# Minibinder variants against acyl-homoserine-lactone synthase

The target is acyl-homoserine-lactone synthase from Pseudomonadota.

Target sequence: MALQINIAARREFQSRDLWEMHTLRAKVFQGRLGWEVPVLSGMEIDGYDALDPHYMMMREPGAGAKAGILRGCWRLLPTEGPYMLKDSFSQLLHGQPAPCDEHIWELSRFAIETGGSSHFGFSEITMESISAIIRYGHEHGIERYVTVTTTAIERLLRRAGVVTERLGPPLVIGIETAVALYVDIEPTCEVLFDRRLAS

Starting binder sequence: SLANRRAQRAINMFAGALKTALNILEFKTADEAKAGVKKAIDDAAAKYSQYEIILEVEFEKEKYVIFKITFINKANPTITQTIYFRMNL

Modelled complex:
Amino acid sequence: MALQINIAARREFQSRDLWEMHTLRAKVFQGRLGWEVPVLSGMEIDGYDALDPHYMMMREPGAGAKAGILRGCWRLLPTEGPYMLKDSFSQLLHGQPAPCDEHIWELSRFAIETGGSSHFGFSEITMESISAIIRYGHEHGIERYVTVTTTAIERLLRRAGVVTERLGPPLVIGIETAVALYVDIEPTCEVLFDRRLAS
Amino acid sequence: SLANRRAQRAINMFAGALKTALNILEFKTADEAKAGVKKAIDDAAAKYSQYEIILEVEFEKEKYVIFKITFINKANPTITQTIYFRMNL
């Protein structure tokens, strides 16, 4: 059975789903301080979560009435409103205007958790997440994602076949070497989904 | 000023995030809701000392409580944000 993927606006998720996601984010993003908002016991939440963002949630298949375990999430924000690159990491724009376009969305808060009795490995969940987010963008008329990430994650994305373009040079922010990237949806679709046609 | 606009955006985002966190909580009684929300507010104020956070019970009914939560930037107290939050029982 494949991972079960649900992509929807925050208001469409149940409170239990949101609690599980914010708990997963807390486990993954422990130690990221500064402008983060208060966290209730075990939940990581910031001001962008209040803007009714979209989330991707990835679950193992459930059994009977028991819902499957949440293994991954991603947050999607429109660039026509507040988003992290523009409003929290604008130094990574290097003086250029932030993207503002109905066809460009921001990805943030990518989190994967494989502890306990996981039936899926980290690489498998990561590749399923990438495939799903690219397919979602293609199906919903998104031309590009934008994201703030590390240069290490940039290399991982490119090895996975994601077509990326830097908005500017990396900067050290805290303990990370951070960079803003575009992710090009259609070219990435060609790499990920058209390979059998290329032969 | 640019600094004041940035500070106002920050306090607005902080208030929104706190309201978002409170919306996940569940309580069976008004007394439990008042205690639980107060604890969450006190924990937030302790962690984020740049803000003063004032919690008031606006309305208390059998099936819900409405809280008024006021956020004040300590460095510039003219920068404030007020939200209302309904807790269903």

All structures and binding effects described here are computed predictions; none has been measured.

## The contact face of binder helix 1

In round 1, the predicted effect of A17S on binding is detrimental. In the starting binder, A17 on helix 1 rests against target V37 and D46, whereas the serine variant cannot be placed on the target with confidence. A hydroxyl may be costly to bury where a methyl group fits.

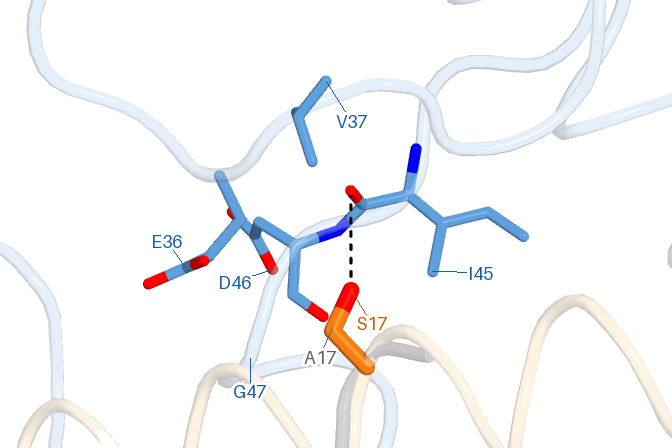
A17S near target V37, I45 and D46, with the old side chain in gray, the new one in orange and target residues in blue. In every panel, a dashed line is a polar contact in that particular model; the text goes by what most predictions agree on, which may be fewer bonds.

Relative to the parent sequence, still the starting binder, M13V/I24L makes the modelled interaction weaker in round 2. Binder M13 lies against target G47 and Y48, and binder I24 against target W19 and M43. Both replacements remain hydrophobic, yet no reliable complex emerges. This suggests that shape matters, although either mutation could be responsible.

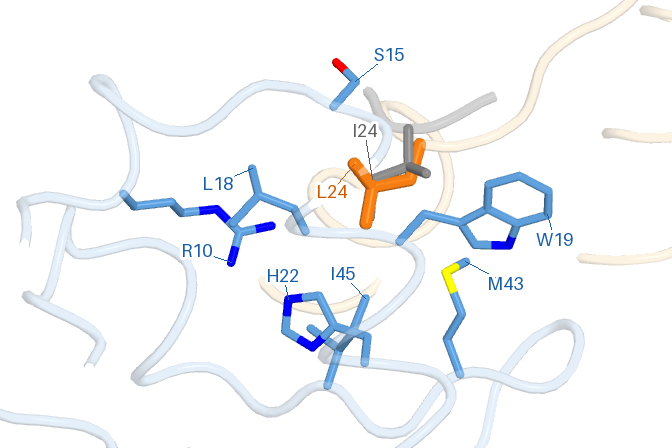
I24L beside target W19, H22 and M43.

Round 3 tests I24T alone, and the prediction is a probable impairment. The variant has no dependable binding orientation. Threonine keeps the branching of isoleucine but is shorter and more polar, so it plausibly covers the hydrophobic side chains of target W19 and M43 less well.

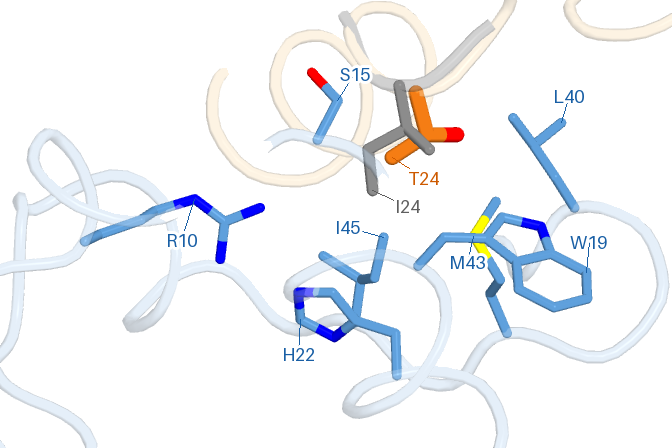
I24T, overlaid on the parent's pose, near target W19, H22 and M43.

A17Y, applied in round 4, yields a binder predicted to be looser. Its placement is uncertain, so no new contacts can be assigned, but the ring may be too large for the space beside target V37 and D46. Together with the serine result, this suggests a preference for a small, nonpolar residue.

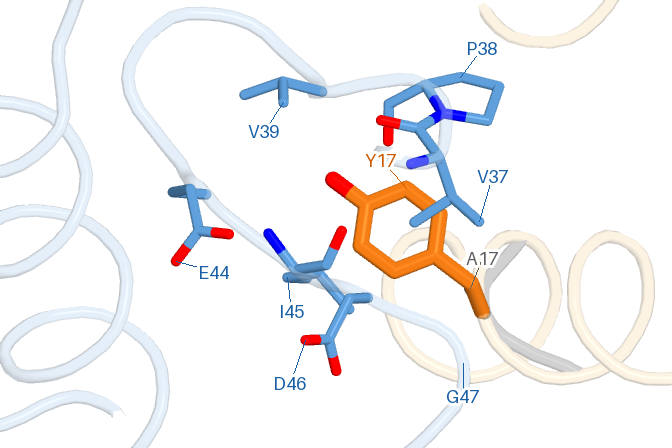
A17Y, superimposed on the parent's pose, among target V37, I45 and D46.

## The target loop from E36 to S41 and its surroundings

With K47F in round 5, the binder is expected to bind the target far more avidly. The lysine on helix 2 only grazes target V39, while phenylalanine lies along target E36, V37 and P38. The binder also shifts, bringing its L25 against target S41 and M43 and its D43 against target L40. A flat hydrophobic ring probably covers this valine and proline surface better than a flexible, charged chain. The K47F variant becomes the parent sequence.

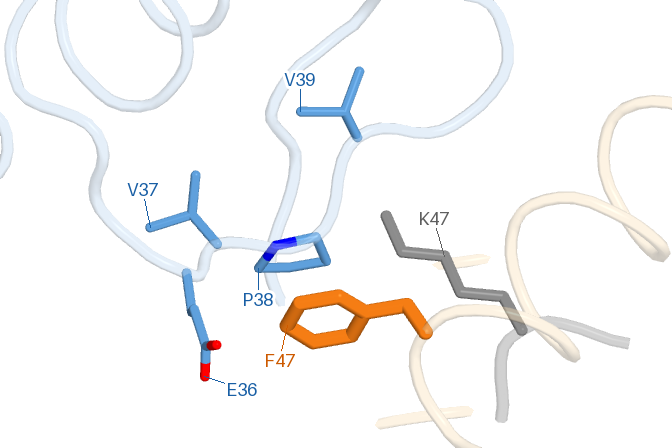
K47F alongside target E36, V37, P38 and V39.

Swapped into this parent in round 6, F47V severely impairs predicted binding. Valine makes no lasting contact with the target, and the packing recently gained by binder L25 and D43 disappears. Binder A17 now touches target I45, and binder Y48 hydrogen-bonds to the backbone of target V37, but these do not compensate. Position 47 appears to need reach as well as hydrophobicity.

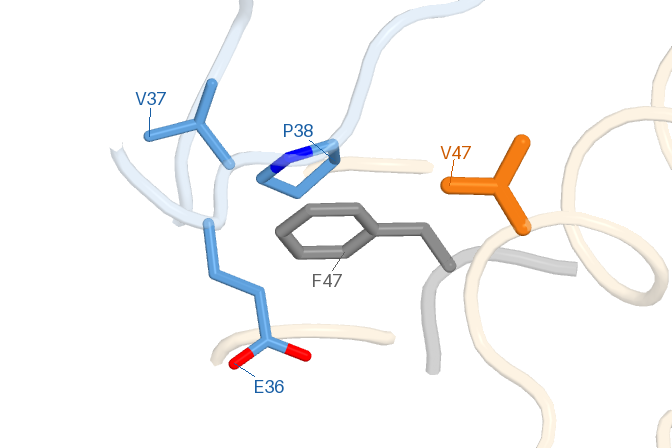
F47V opposite target E36, V37 and P38.

The computed effect of M13D/A21V in round 7 is strongly detrimental. In the parent, these helix 1 residues meet the target at G47 and Y48 (binder M13) and at L40 (binder A21). The double mutant has no well-defined position on the target. Aspartate may put a charge where nonpolar packing is needed, and valine may crowd target L40, but the two effects cannot be separated.

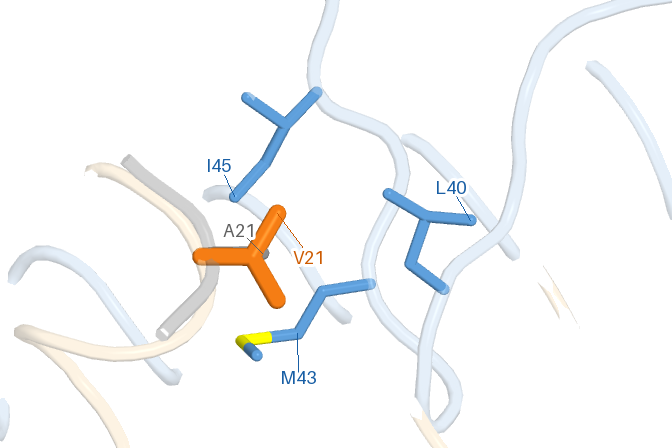
A21V near target L40, M43 and I45.

Compared with the parent sequence, M13K makes the predicted interaction much weaker in round 8. Lysine still touches target G47 but replaces packing against target Y48 with a hydrogen bond. Elsewhere, binder T20 gains target A50 and binder I24 gains target H22, while binder L25 loses target S41. The hydrogen bond seems a poor exchange for methionine's nonpolar contact with the tyrosine.

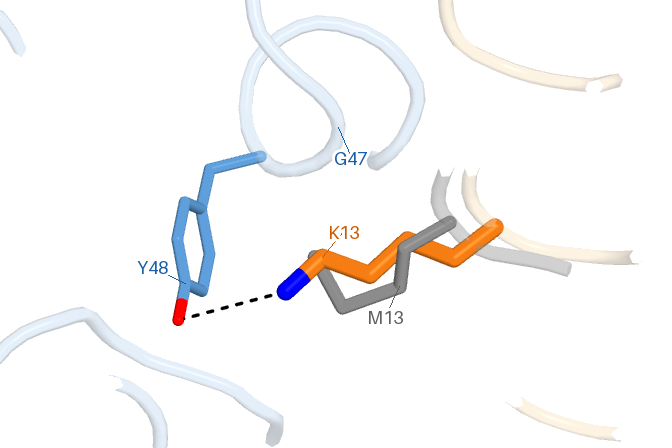
M13K next to target G47 and Y48.

Round 9 introduces A44Y on helix 2, and the prediction is a large impairment. Alanine scarcely reaches target L40, whereas tyrosine presses against target P38 and L40. However, target S41 loses both its packing with binder L25 and its backbone hydrogen bond with binder D43. The ring may hold that part of the loop away from the binder, costing more than it adds.

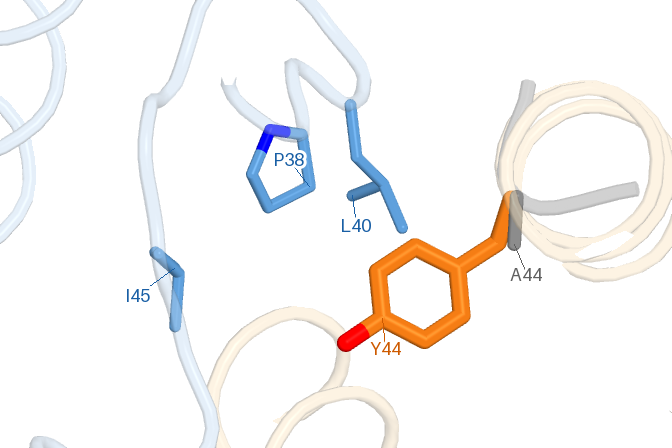
A44Y with target P38, L40 and I45.

Applied in round 10, D43E yields a looser binder in the model. Binder D43, on helix 2, both touches target L40 and hydrogen-bonds to the backbone of target S41. Glutamate keeps the bond but gives up the packing. Because the charge is unchanged, its extra length is the likely problem.

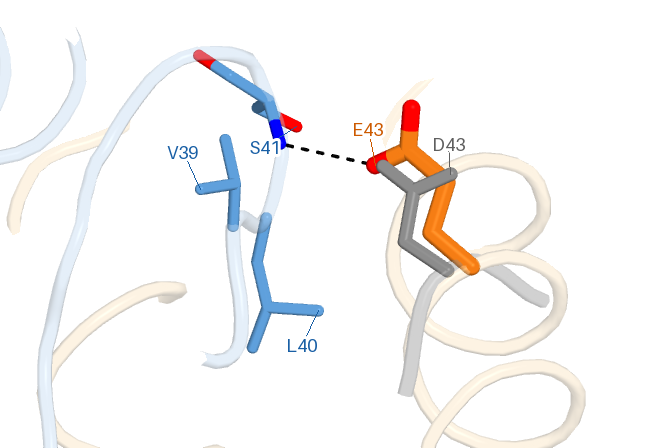
D43E beside target V39, L40 and S41.

With D43V in round 11, the binder is predicted to bind much less avidly. No trustworthy arrangement of the complex is found. Unlike aspartate and glutamate, valine has no side-chain oxygen to accept a hydrogen bond from the backbone of target S41, which may explain why its penalty exceeds that of glutamate.

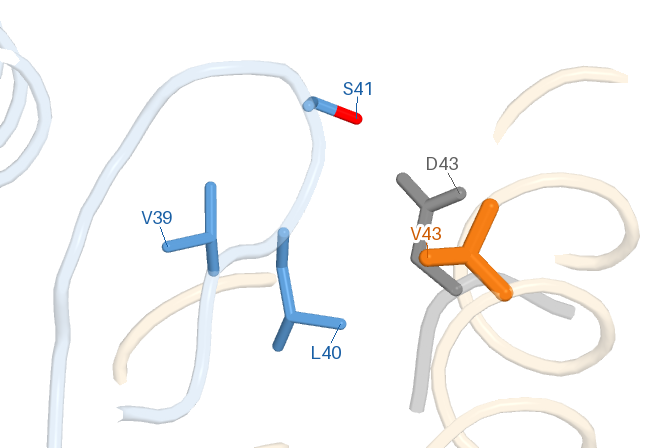
D43V facing the target segment V39 to S41.

## The patch around target H22

Swapped into the K47F parent in round 12, T20Y boosts predicted binding. In that parent, the helix 1 threonine touches only target I45. Tyrosine keeps this contact, extends to target R10, L18, H22 and D49, and hydrogen-bonds to the histidine. Its reach and polar tip apparently outweigh the contacts lost between binder A17 and target D46 and between binder A21 and target L40. T20Y is carried forward with K47F.

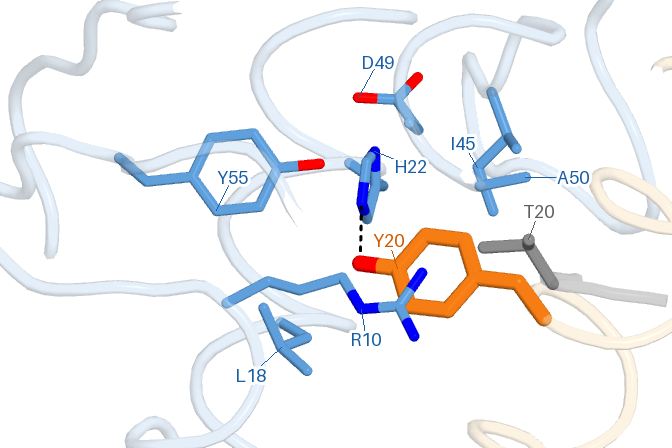
T20Y among target R10, L18, H22, I45 and D49.

In round 13, the modelled effect of Y20L/D43E is highly unfavorable. Leucine contacts target R10, I45, D49 and A50 but loses target L18 and H22, including the hydrogen bond. Glutamate again loses the packing against target L40. Binder A17 and A21 recover their contacts, and binder R9 forms a salt bridge with target D87, without rescuing the variant. Since D43E is unfavorable by itself in round 10, the decline cannot be assigned to leucine alone.

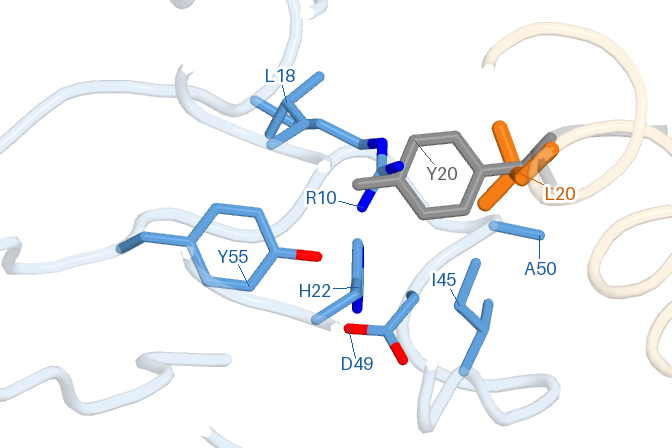
Y20L near target R10, H22, I45, D49 and A50.

## Binder residues along the target loop

Relative to the parent sequence, L25V/F47Y weakens the computed interaction in round 14. L25, in a binder loop, sits against target S41 and M43, while the shorter valine only brushes the methionine. Binder Y47 retains the packing along target E36, V37 and P38 and adds a hydrogen bond to the backbone of target E36. Lost packing at position 25 is a plausible cause, although a cost from the new hydroxyl cannot be excluded.

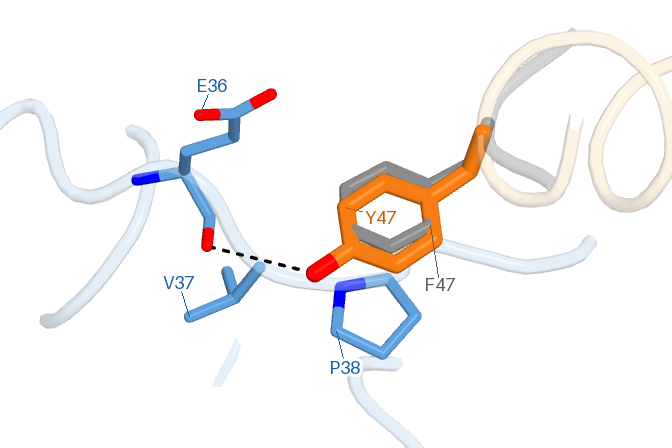
F47Y alongside target E36, V37 and P38.

Round 15 tests F14A/A40T, and the prediction is a probable improvement. In this background, neither phenylalanine nor alanine at binder position 14 holds a persistent target contact. On helix 2, binder A40 has only marginal contact with target L40 and S41, whereas threonine fits against both and hydrogen-bonds to the serine. Binder A17 and A21 regain target D46 and L40, respectively, and binder Y20 loses target L18. The contacts point toward threonine, but neither mutation is tested alone. Both join the parent sequence.

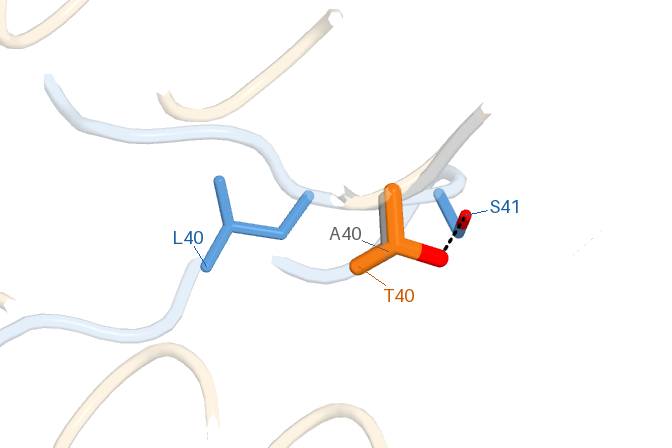
A40T next to target L40 and S41.

L18R, applied to this binder in round 16, yields much looser predicted binding. Binder L18 on helix 1 hardly meets target L40; arginine lies against it and hydrogen-bonds to the backbone of target I45. A salt bridge also appears between binder R9 and target D87. However, binder A21 and T40 both lose target L40, and binder F47 loses target E36. Accommodating the long, charged side chain probably disturbs the surrounding fit.

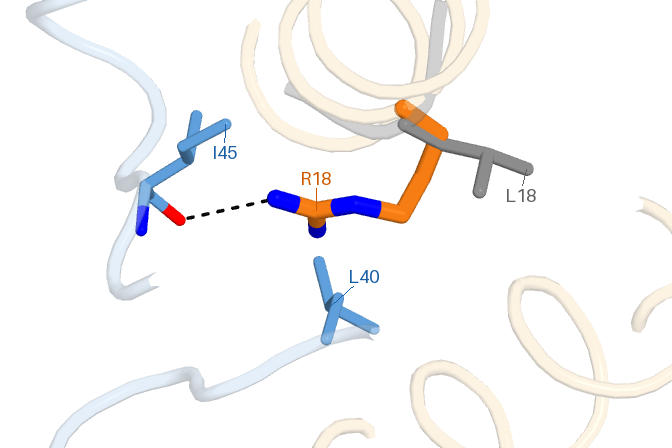
Binder L18R with target L40 and I45.

## Binder position 20 and target R10, H22 and D49

With Y20F in round 17, the binder is expected to bind less avidly. Phenylalanine keeps target R10 and picks up target A50, and binder A17 gains target I45. The ring, however, no longer contacts target H22, I45 or D49, and the hydrogen bond is gone. Since only the hydroxyl is removed, that group likely anchors the ring beside the histidine.

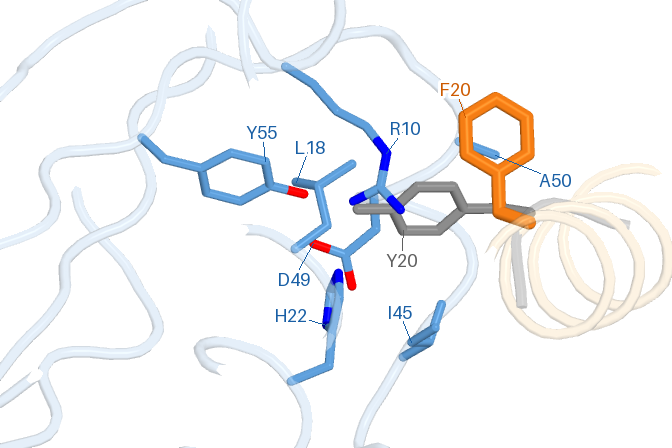
Y20F among target R10, H22, I45, D49 and A50.

Swapped into the parent sequence in round 18, Y20R leaves predicted binding about the same. Arginine gives up tyrosine's bond to target H22, rests against target R10 and A50, hydrogen-bonds to the backbones of target D49 and A50, and forms a salt bridge with target D52. Binder A17 also gains target I45. Repulsion from nearby target R10 may offset some of these gains. The parent keeps tyrosine.

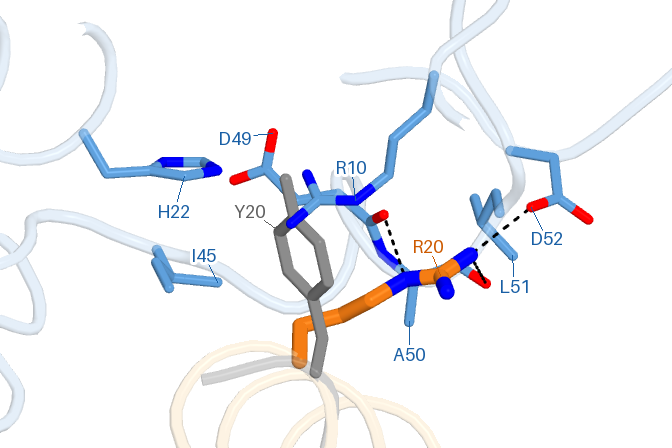
Y20R near target R10, D49, A50 and D52.

## The whole interface

The best design overall carries F14A/T20Y/A40T/K47F and is predicted to bind far better than the starting binder, with a confidently modelled interface.

Final binder sequence: SLANRRAQRAINMAAGALKYALNILEFKTADEAKAGVKKTIDDAAAFYSQYEIILEVEFEKEKYVIFKITFINKANPTITQTIYFRMNL

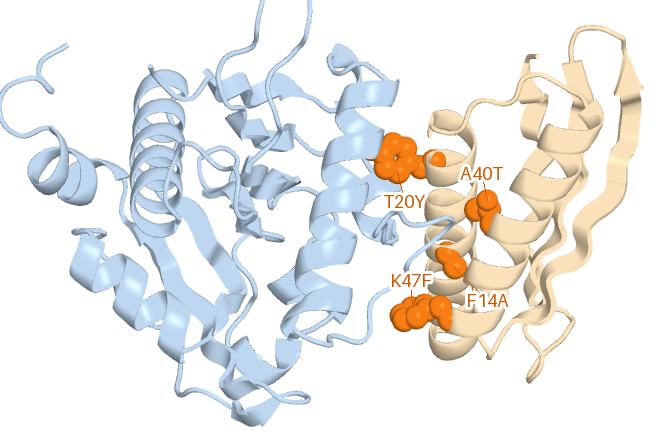
The final complex, with the target in pale blue, the binder in pale orange and side chains that differ from the start as orange spheres.

The predictions favor a binder that covers the target loop from E36 to S41 while reaching the patch around target H22. On binder helix 2, they favor phenylalanine at 47 against target E36, V37 and P38, with neighboring binder Y48 also on the proline. Short hydrogen-bonding residues suit target L40 and S41: aspartate at binder position 43 and probably threonine at 40, which is tested only together with F14A.

On binder helix 1, position 20 does best with a long side chain ending in a hydrogen-bonding group, either tyrosine or, about equally, arginine. The remaining contacts are nonpolar: binder M13 on target G47 and Y48, binder I24 on target L18, W19 and M43, and binder L25 on target M43. Alanines at binder positions 17 and 21 lie close against target D46 and L40.

The predictions disfavor bulky rings at binder positions 17 and 44, small polar replacements at 17 and 24, lysine at 13, arginine at 18, valine at 43 or 47, a longer acid at 43, and removal of the hydroxyl at 20. An added hydrogen bond or salt bridge does not reliably improve predicted binding when existing packing is lost in exchange.